The target is a DUF6247 family protein from Streptomyces phaeochromogenes, possibly a single domain of it. The binding site is largely helical and mixes aromatic, aliphatic and charged side chains. The binder is a 126-residue nanobody. All structures and effects on binding described here are computed, and none has been tested experimentally.

Target sequence: MVAHAAELDPVVPPMPERTPKALREAIAEHTPKLLPDFDEHWKWAIADTFDLGPVPAFVAFWWGEYAIARDSELDAHVHDLEHRAAESTETAEAKALLEEASKIRYRVRELEPGE

Starting nanobody: QVQLVESGGGPVEAGGSLRLSCAASGRTFNIYTMAWFRQAPGKEREFLSVLLSSGVATSIADSVKGRFTMSRDPAKITVYLQMNGLKPEDTAVYYCAAEGWDTEGGLFEESGYGDWGQGTQVTVSS

Structure prediction before any mutation:
């Protein structure tokens, strides 16, 4: 049960179970801005096709997106990297910034439930 | 899987402008990283620009920096490549590509993208 936030230090909510349902519930509770895109992707990739084959990849993708969005400092850092890449006039700098953001996205996909 | 269709290519005079479009099968795909590549005759595909799922876009290749701009429409079903100051060396087939939710690879390489359009020809004359 999530503690009432008004009296607590900011915390990063733990990763949910690796299921579409648990992930959706975590998104709805902690990162609701992701929910419209999550639901649209589920509809397009799984629901409308009547095919469960894509579910593991779907969960892996949204696991990573949630892992960043739930952590306000990490989210701000990734956005900063991407924003600076867009503003850079130097190709090498822009590439390095985007590669760093990509490494973070890859790393968070390795988080386990409860972390 | 996403089906991608490029359009907007054609002949253009040096110094001119074109806007290429890439439409997914009428579906919103704002959750994908999208990129433009090009392939000139006899050359490897060259990465040009990327639009991240966050909506951040940049033109990375030195040969096009400051001249090409990647963007997405408000409905998020079409991405664009605005090409200004075109040169004969920009003559190529231009491809859009989408990072699949099950692909791995760098943002700047063909292997990072799982879905590709058929390409649209751009021919820049002197």
């Amino acid at each position: 049960m999530v503690a009432h936030a008004a009296e607590l230090d900011p915390v990063v909510p733990p990763m949910p179970e690796r299921t579409p349902k648990a992930l959706r519930e975590a998104i709805a509770e902690h990162t609701p801005k992701l929910l419209p895109d999550f639901d649209e992707h589920w509809k397009w990739a799984i629901a409308d096709t009547f095919d469960l084959g894509p579910v593991p990849a779907f969960v892996a993708f949204w696991w990573g997106e949630y892992a960043i969005a739930r952590d306000s400092e990490l989210d701000a850092h990734v956005h900063d990297l991407e924003h600076r890449a867009a503003e850079s006039t130097e190709t090498a700098e822009a590439k390095a910034l985007l590669e760093e953001a990509s490494k973070i996205r890859y790393r968070v996909r390795e988080l386990e439930p409860g972390e | 899987q996403v089906q991608l269709v490029e359009s907007g290519g054609g002949p253009v005079e040096a110094g001119g402008s074109l806007r290429l479009s890439c439409a997914a099968s009428g579906r919103t795909f704002n959750i994908y990283t999208m990129a433009w590549f090009r392939q000139a005759p006899g050359k490897e595909r060259e990465f040009l620009s990327v639009l991240l799922s966050s909506g951040v876009a940049t033109s990375i290749a030195d040969s096009v920096k400051g001249r090409f701009t990647m963007s997405r429409d408000p409905a998020k079903i079409t991405v664009y490549l605005q090409m200004n100051g075109l040169k004969p060396e920009d003559t190529a087939v231009y491809y859009c590509a989408a990072e699949g939710w099950d692909t791995e690879g760098g943002l700047f390489e063909e292997s990072g993208y799982g879905d590709w359009g058929q390409g649209t020809q751009v021919t820049v004359s002197s």

Numbering is sequential along each chain rather than by an antibody scheme. Initially, the binder's Ile31 in CDR1 and Trp101 in CDR3 lie against an aromatic patch around target His41 and Phe61. CDR2 meets target Glu82, binder Phe108 rests on target Leu98, and the framework hydrogen-bonds to target Thr91. Each step mutates the parent sequence, meaning the best design so far, and is compared with it.

## Step 1: S53R

Under S53R, the interface is predicted to become stronger. Ser53 in CDR2 only grazes target Glu65, whereas arginine forms a salt bridge with it and packs against target Phe61. These gains presumably outweigh the nearby positive charge of target Arg105. The mutation is carried forward.

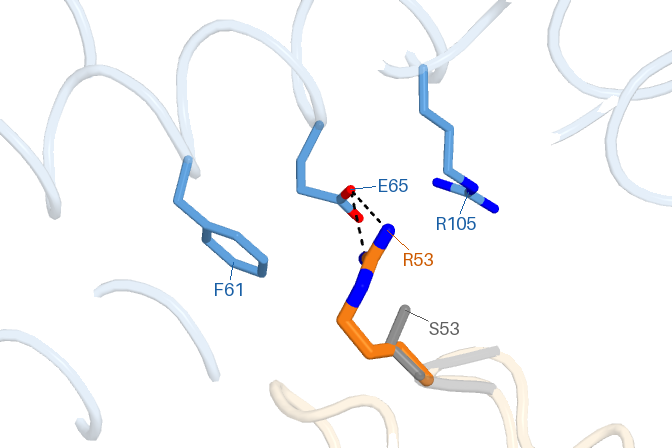
S53R beside target Phe61, Glu65 and Arg105, with the old side chain gray, the new one orange and target residues blue. Dashes in these pictures mark polar contacts in a single prediction; the discussion ignores those that don't recur across predictions.

## Step 2: N30F+V56R+G100R+T103V

After N30F+V56R+G100R+T103V, predicted binding is reduced. The binder's Phe30 cannot keep asparagine's hydrogen bond to target Asp37, and its Arg56 trades packing on target Glu82 for a glancing contact with His83. Neither new CDR3 residue engages the target steadily. No single cause is isolated, and the parent sequence stands.

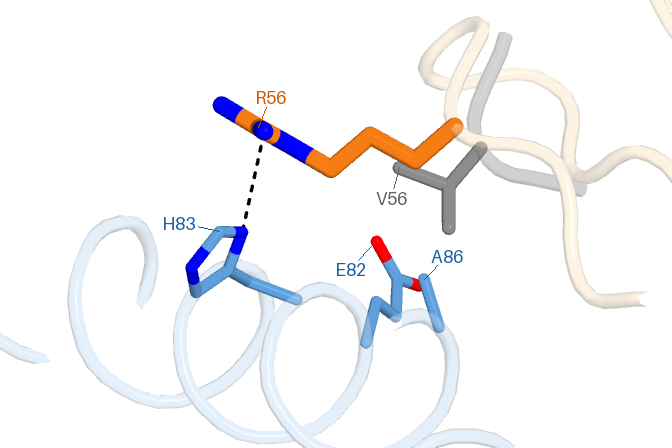
V56R with target Glu82, His83 and Ala86.

## Step 3: N30E+I31G+V56H+A57Y

N30E+I31G+V56H+A57Y yields a binder expected to grip far less firmly than the parent sequence, and it is discarded. No reliable pose emerges, so explanations rest on the old contacts. Glycine removes the side chain that covers target His41, Trp44, Phe61 and Trp62, while binder Glu30 may repel target Asp37.

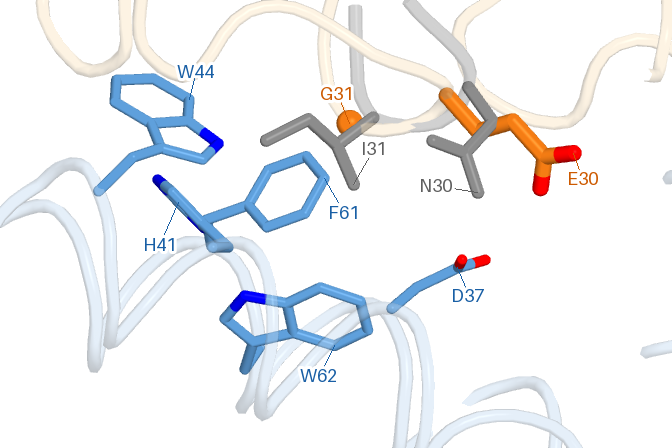
I31G and N30E laid onto the parent's pose, with target Asp37, His41, Trp44, Phe61 and Trp62.

## Step 4: S54R

S54R is classed as affinity-reducing in the prediction and is not kept. Binder Ser54 hydrogen-bonds to target Glu82, but arginine pairs with target Asp37 instead. Meanwhile, binder Thr58 and Ile60 lose contacts with target Ala86, Thr91 and Lys95. A new salt bridge can apparently come at the expense of the fit elsewhere.

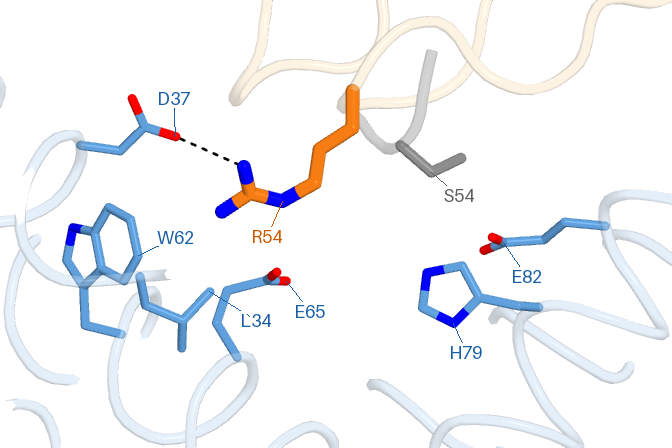
S54R among target residues including Asp37, Glu65 and Glu82.

## Step 5: I31R+L52K+S54D+T58S

In the I31R+L52K+S54D+T58S variant, the binder's modeled hold is far weaker, and its placement is uncertain. Plausible liabilities are a charge replacing binder Ile31 on the aromatic patch and an aspartate at binder position 54 facing target Glu82. All four mutations are dropped.

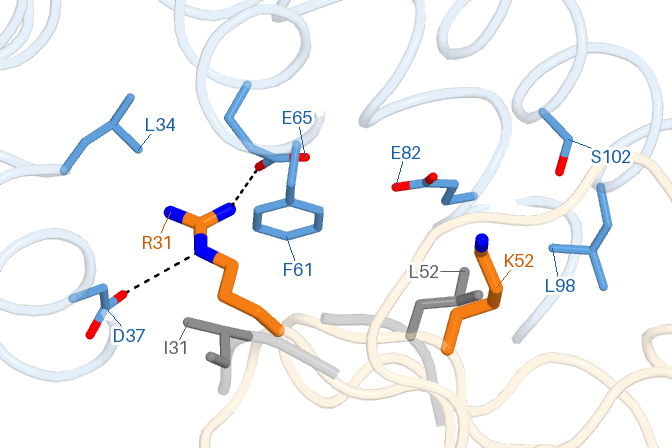
I31R and L52K with target residues including Asp37, Phe61, Glu82 and Leu98.

## Step 6: R27K+N30Q+L52I+V56Y

For R27K+N30Q+L52I+V56Y, the computed verdict is strongly detrimental, and the parent sequence stays. The original residues contact target Trp44, Asp37 and Glu82, but the variant cannot be placed reliably. Three mutations are conservative, so altered shape or the tyrosine's bulk may be responsible.

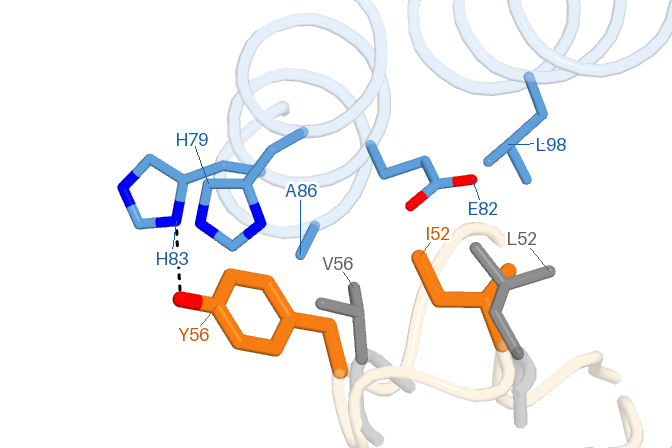
V56Y and L52I with target His79, Glu82, His83, Ala86 and Leu98.

## Step 7: L107I

Under L107I, the predicted interface becomes neither appreciably stronger nor weaker. Isoleucine in CDR3 packs against target Leu98, which leucine only brushes, but binder Ser54 loses its hydrogen bond to target Glu82. The effects may cancel, and leucine is retained.

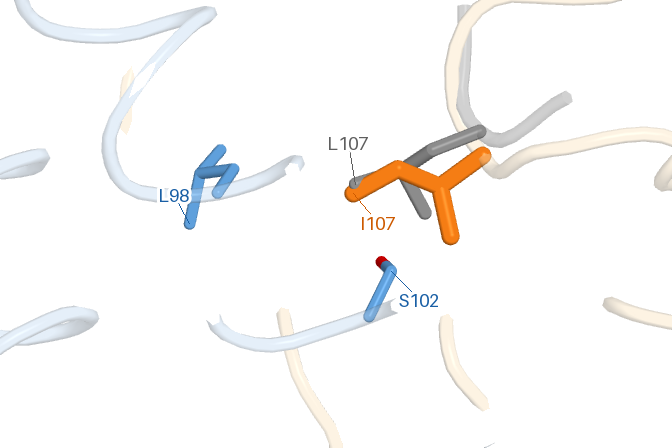
L107I with target Leu98 and Ser102.

## Step 8: L52F

After L52F, predicted binding is improved. In the parent sequence, Leu52 lies against target Glu82, while the larger phenylalanine spans both Glu82 and Leu98. Binder Tyr32 also engages target His41 and Phe61, and binder Val2 meets target Trp44. Binder Arg53 leaves target Phe61 and Arg105, and binder Ser54 loses its hydrogen bond. Broader nonpolar coverage plausibly explains the net gain, and L52F is carried forward.

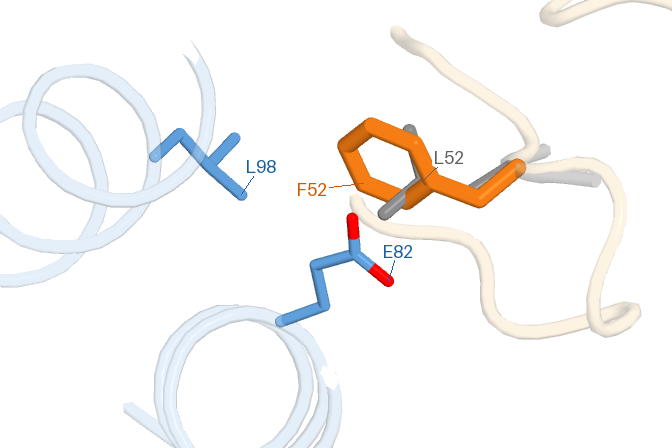
L52F with target Glu82 and Leu98.

## Step 9: W101K

W101K yields a binder predicted to grip far less firmly, with no dependable pose. In the current parent sequence, Trp101 rests on target Ala57 and Ala60 and makes a backbone hydrogen bond to target Arg109. A flexible, charged lysine probably cannot replace a broad ring on this nonpolar surface. Tryptophan stays.

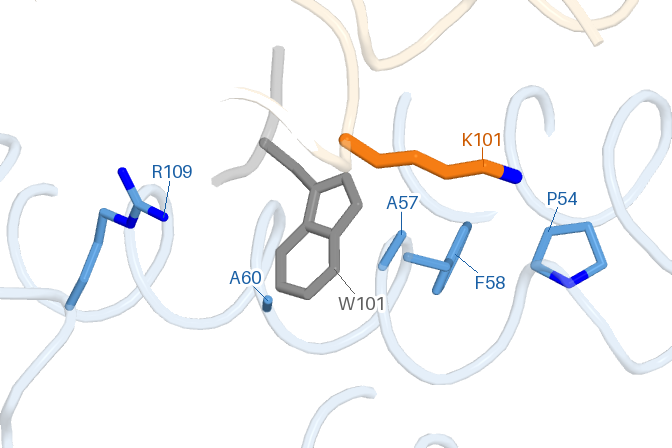
W101K laid onto the parent's pose, with target Pro54, Ala57, Phe58, Ala60 and Arg109.

## Step 10: E99Y

E99Y is predicted to be affinity-reducing and is set aside. Binder Glu99 scarcely reaches target Phe61, and tyrosine finds no steady partner. The binder's Val2 and Tyr32 contacts disappear, although its Thr28 and Ile31 gain others, suggesting an indirect effect on how the loops sit.

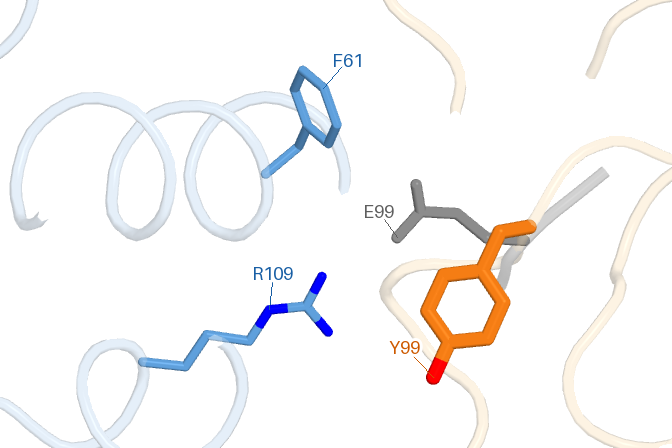
E99Y with target Phe61 and Arg109.

## Step 11: N30S+F52L+T103S+G105L

In the N30S+F52L+T103S+G105L variant, the expected hold is far weaker. Binder position 30 loses its hydrogen bond to target Asp37, light CDR3 contacts around target Tyr106 vanish, and binder Val2 and Tyr32 disengage. The binder's Leu52 still reaches target Glu82 and Leu98. The loss cannot be assigned to one mutation, and none is kept.

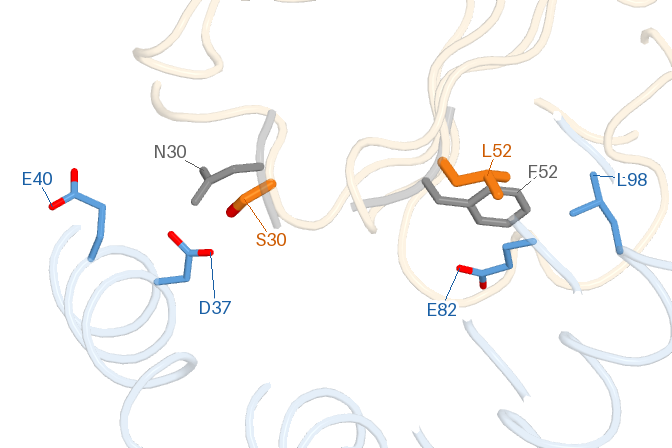
F52L and N30S with target Asp37, Glu40, Glu82 and Leu98.

## Step 12: N30S

For N30S alone, the computed verdict is detrimental. Serine preserves the hydrogen bond to target Asp37, and binder Ile31 gains contact with target Trp62. However, binder Tyr32 releases target His41 and Phe61, which may account for the decline. The parent sequence is unchanged.

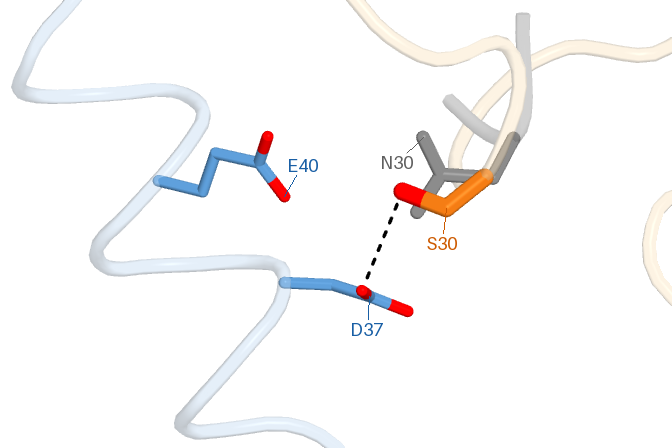
N30S with target Asp37 and Glu40.

## Step 13: N30S+G100S+E104I+E109D

Under N30S+G100S+E104I+E109D, the interface is predicted to become stronger. Binder Ile104 packs against target Tyr106, which glutamate merely skims. The binder's Ser30 keeps the bond to target Asp37, while its positions 100 and 109 still lack steady contacts. Binder Ile31 and Val56 gain packing as its Val2 and Tyr32 lose contacts.

Because N30S alone is unfavorable, the benefit probably involves the other mutations. A nonpolar side chain against the tyrosine ring is an attractive explanation, but no variant isolates it. All four are carried forward.

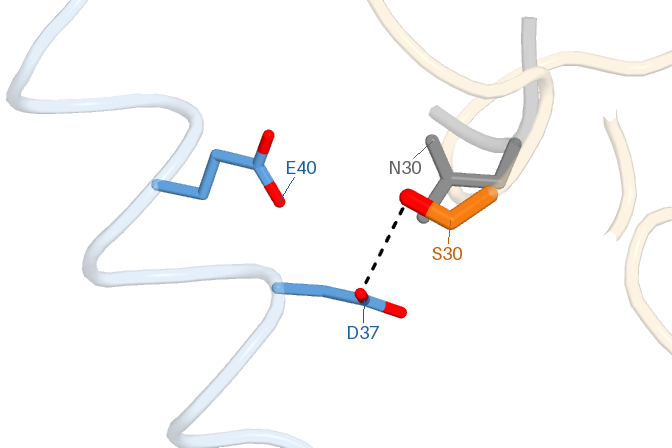
N30S, one of the four mutations, with target Asp37 and Glu40.

## Step 14: S30R+F52L+E99Y+T103S

After S30R+F52L+E99Y+T103S, modeled binding is reduced. Binder Arg30 replaces a hydrogen bond with salt bridges to target Asp37 and Glu40. However, binder positions 52 and 60 lose target Leu98, position 58 loses target Ala86, and position 101 loses target Trp44. The charge pairs seem insufficient compensation, and the set is discarded.

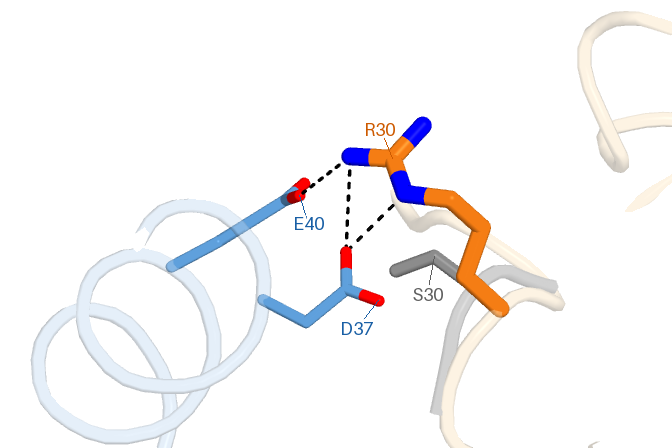
S30R with target Asp37 and Glu40.

## Step 15: E99Y

On the current parent sequence, E99Y yields a binder expected to grip less firmly. Binder position 99 loses a faint contact with target Tyr106, and binder Trp101 leaves target Ala45. As in step 10, the cost looks indirect, and glutamate is retained.

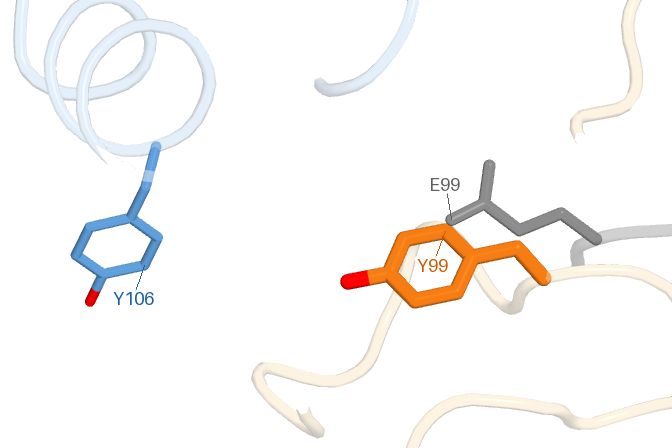
E99Y with target Tyr106.

## Step 16: G105L

G105L is computed to be affinity-reducing and is dropped. Neither residue contacts the target steadily, so contacts do not explain the result. Glycine may permit a CDR3 backbone shape that leucine disfavors.

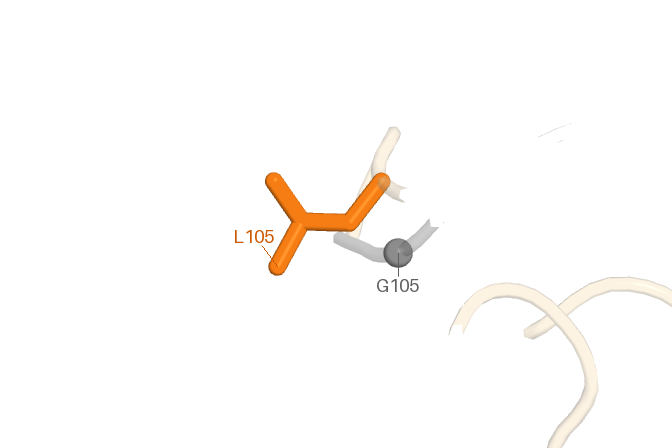
G105L, with no target residue close enough to draw.

## Step 17: S111E

In the S111E variant, the predicted hold is far weaker, so serine stays. Neither side chain has a steady target partner, leaving this large effect unexplained. The added charge might disturb the already acidic CDR3.

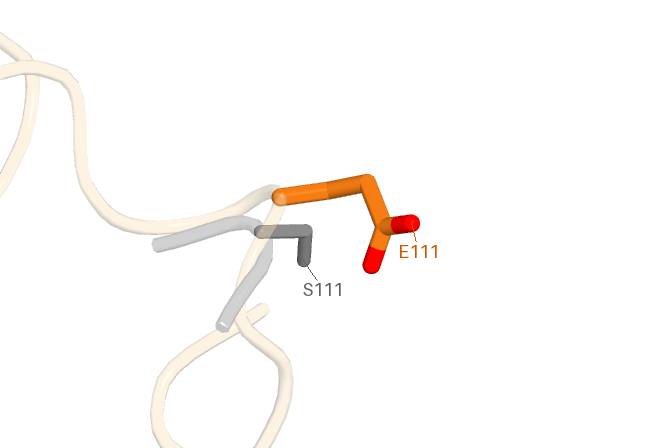
S111E, with no target residue near enough to show.

## What this target wants from a binder

The best design comes from step 13. It carries N30S+L52F+S53R+G100S+E104I+E109D, has a confidently modeled interface, and is predicted to bind far better than the starting nanobody.

Final sequence: QVQLVESGGGPVEAGGSLRLSCAASGRTFSIYTMAWFRQAPGKEREFLSVLFRSGVATSIADSVKGRFTMSRDPAKITVYLQMNGLKPEDTAVYYCAAESWDTIGGLFDESGYGDWGQGTQVTVSS

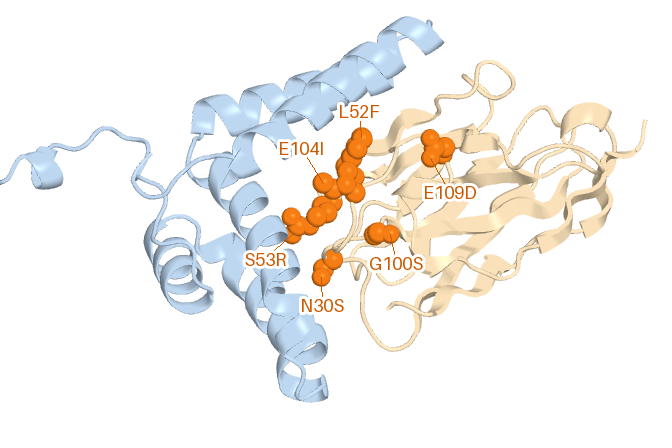
The final complex, with the target pale blue, the binder pale orange and side chains that differ from the start as orange spheres.

The predictions favor nonpolar coverage of two regions. Binder Ile31 and Trp101 cover the target's aromatic patch around His41, Trp44 and Phe61. Binder Phe52, Ile60, Leu107 and Phe108 gather around target Leu98, with phenylalanine preferred to leucine at position 52. Binder Ile104 adds packing on target Tyr106, although its separate contribution is unknown.

Polar contacts complete the modeled interface. Arginine at binder position 53 pairs with target Asp37 and Glu65, small hydrogen-bonding side chains at binder positions 30 and 54 meet target Asp37 and Glu82, and framework Ile60 and Asp62 hold target Thr91.

The predictions disfavor lysine in place of binder Trp101 and salt bridges gained at the expense of existing packing. Replacing binder Ile31 also looks risky, though it is tested only in combination. Finally, they favor keeping binder Glu99, Gly105 and Ser111 over the larger replacements tried, since a CDR3 residue with little target contact is not necessarily free to change.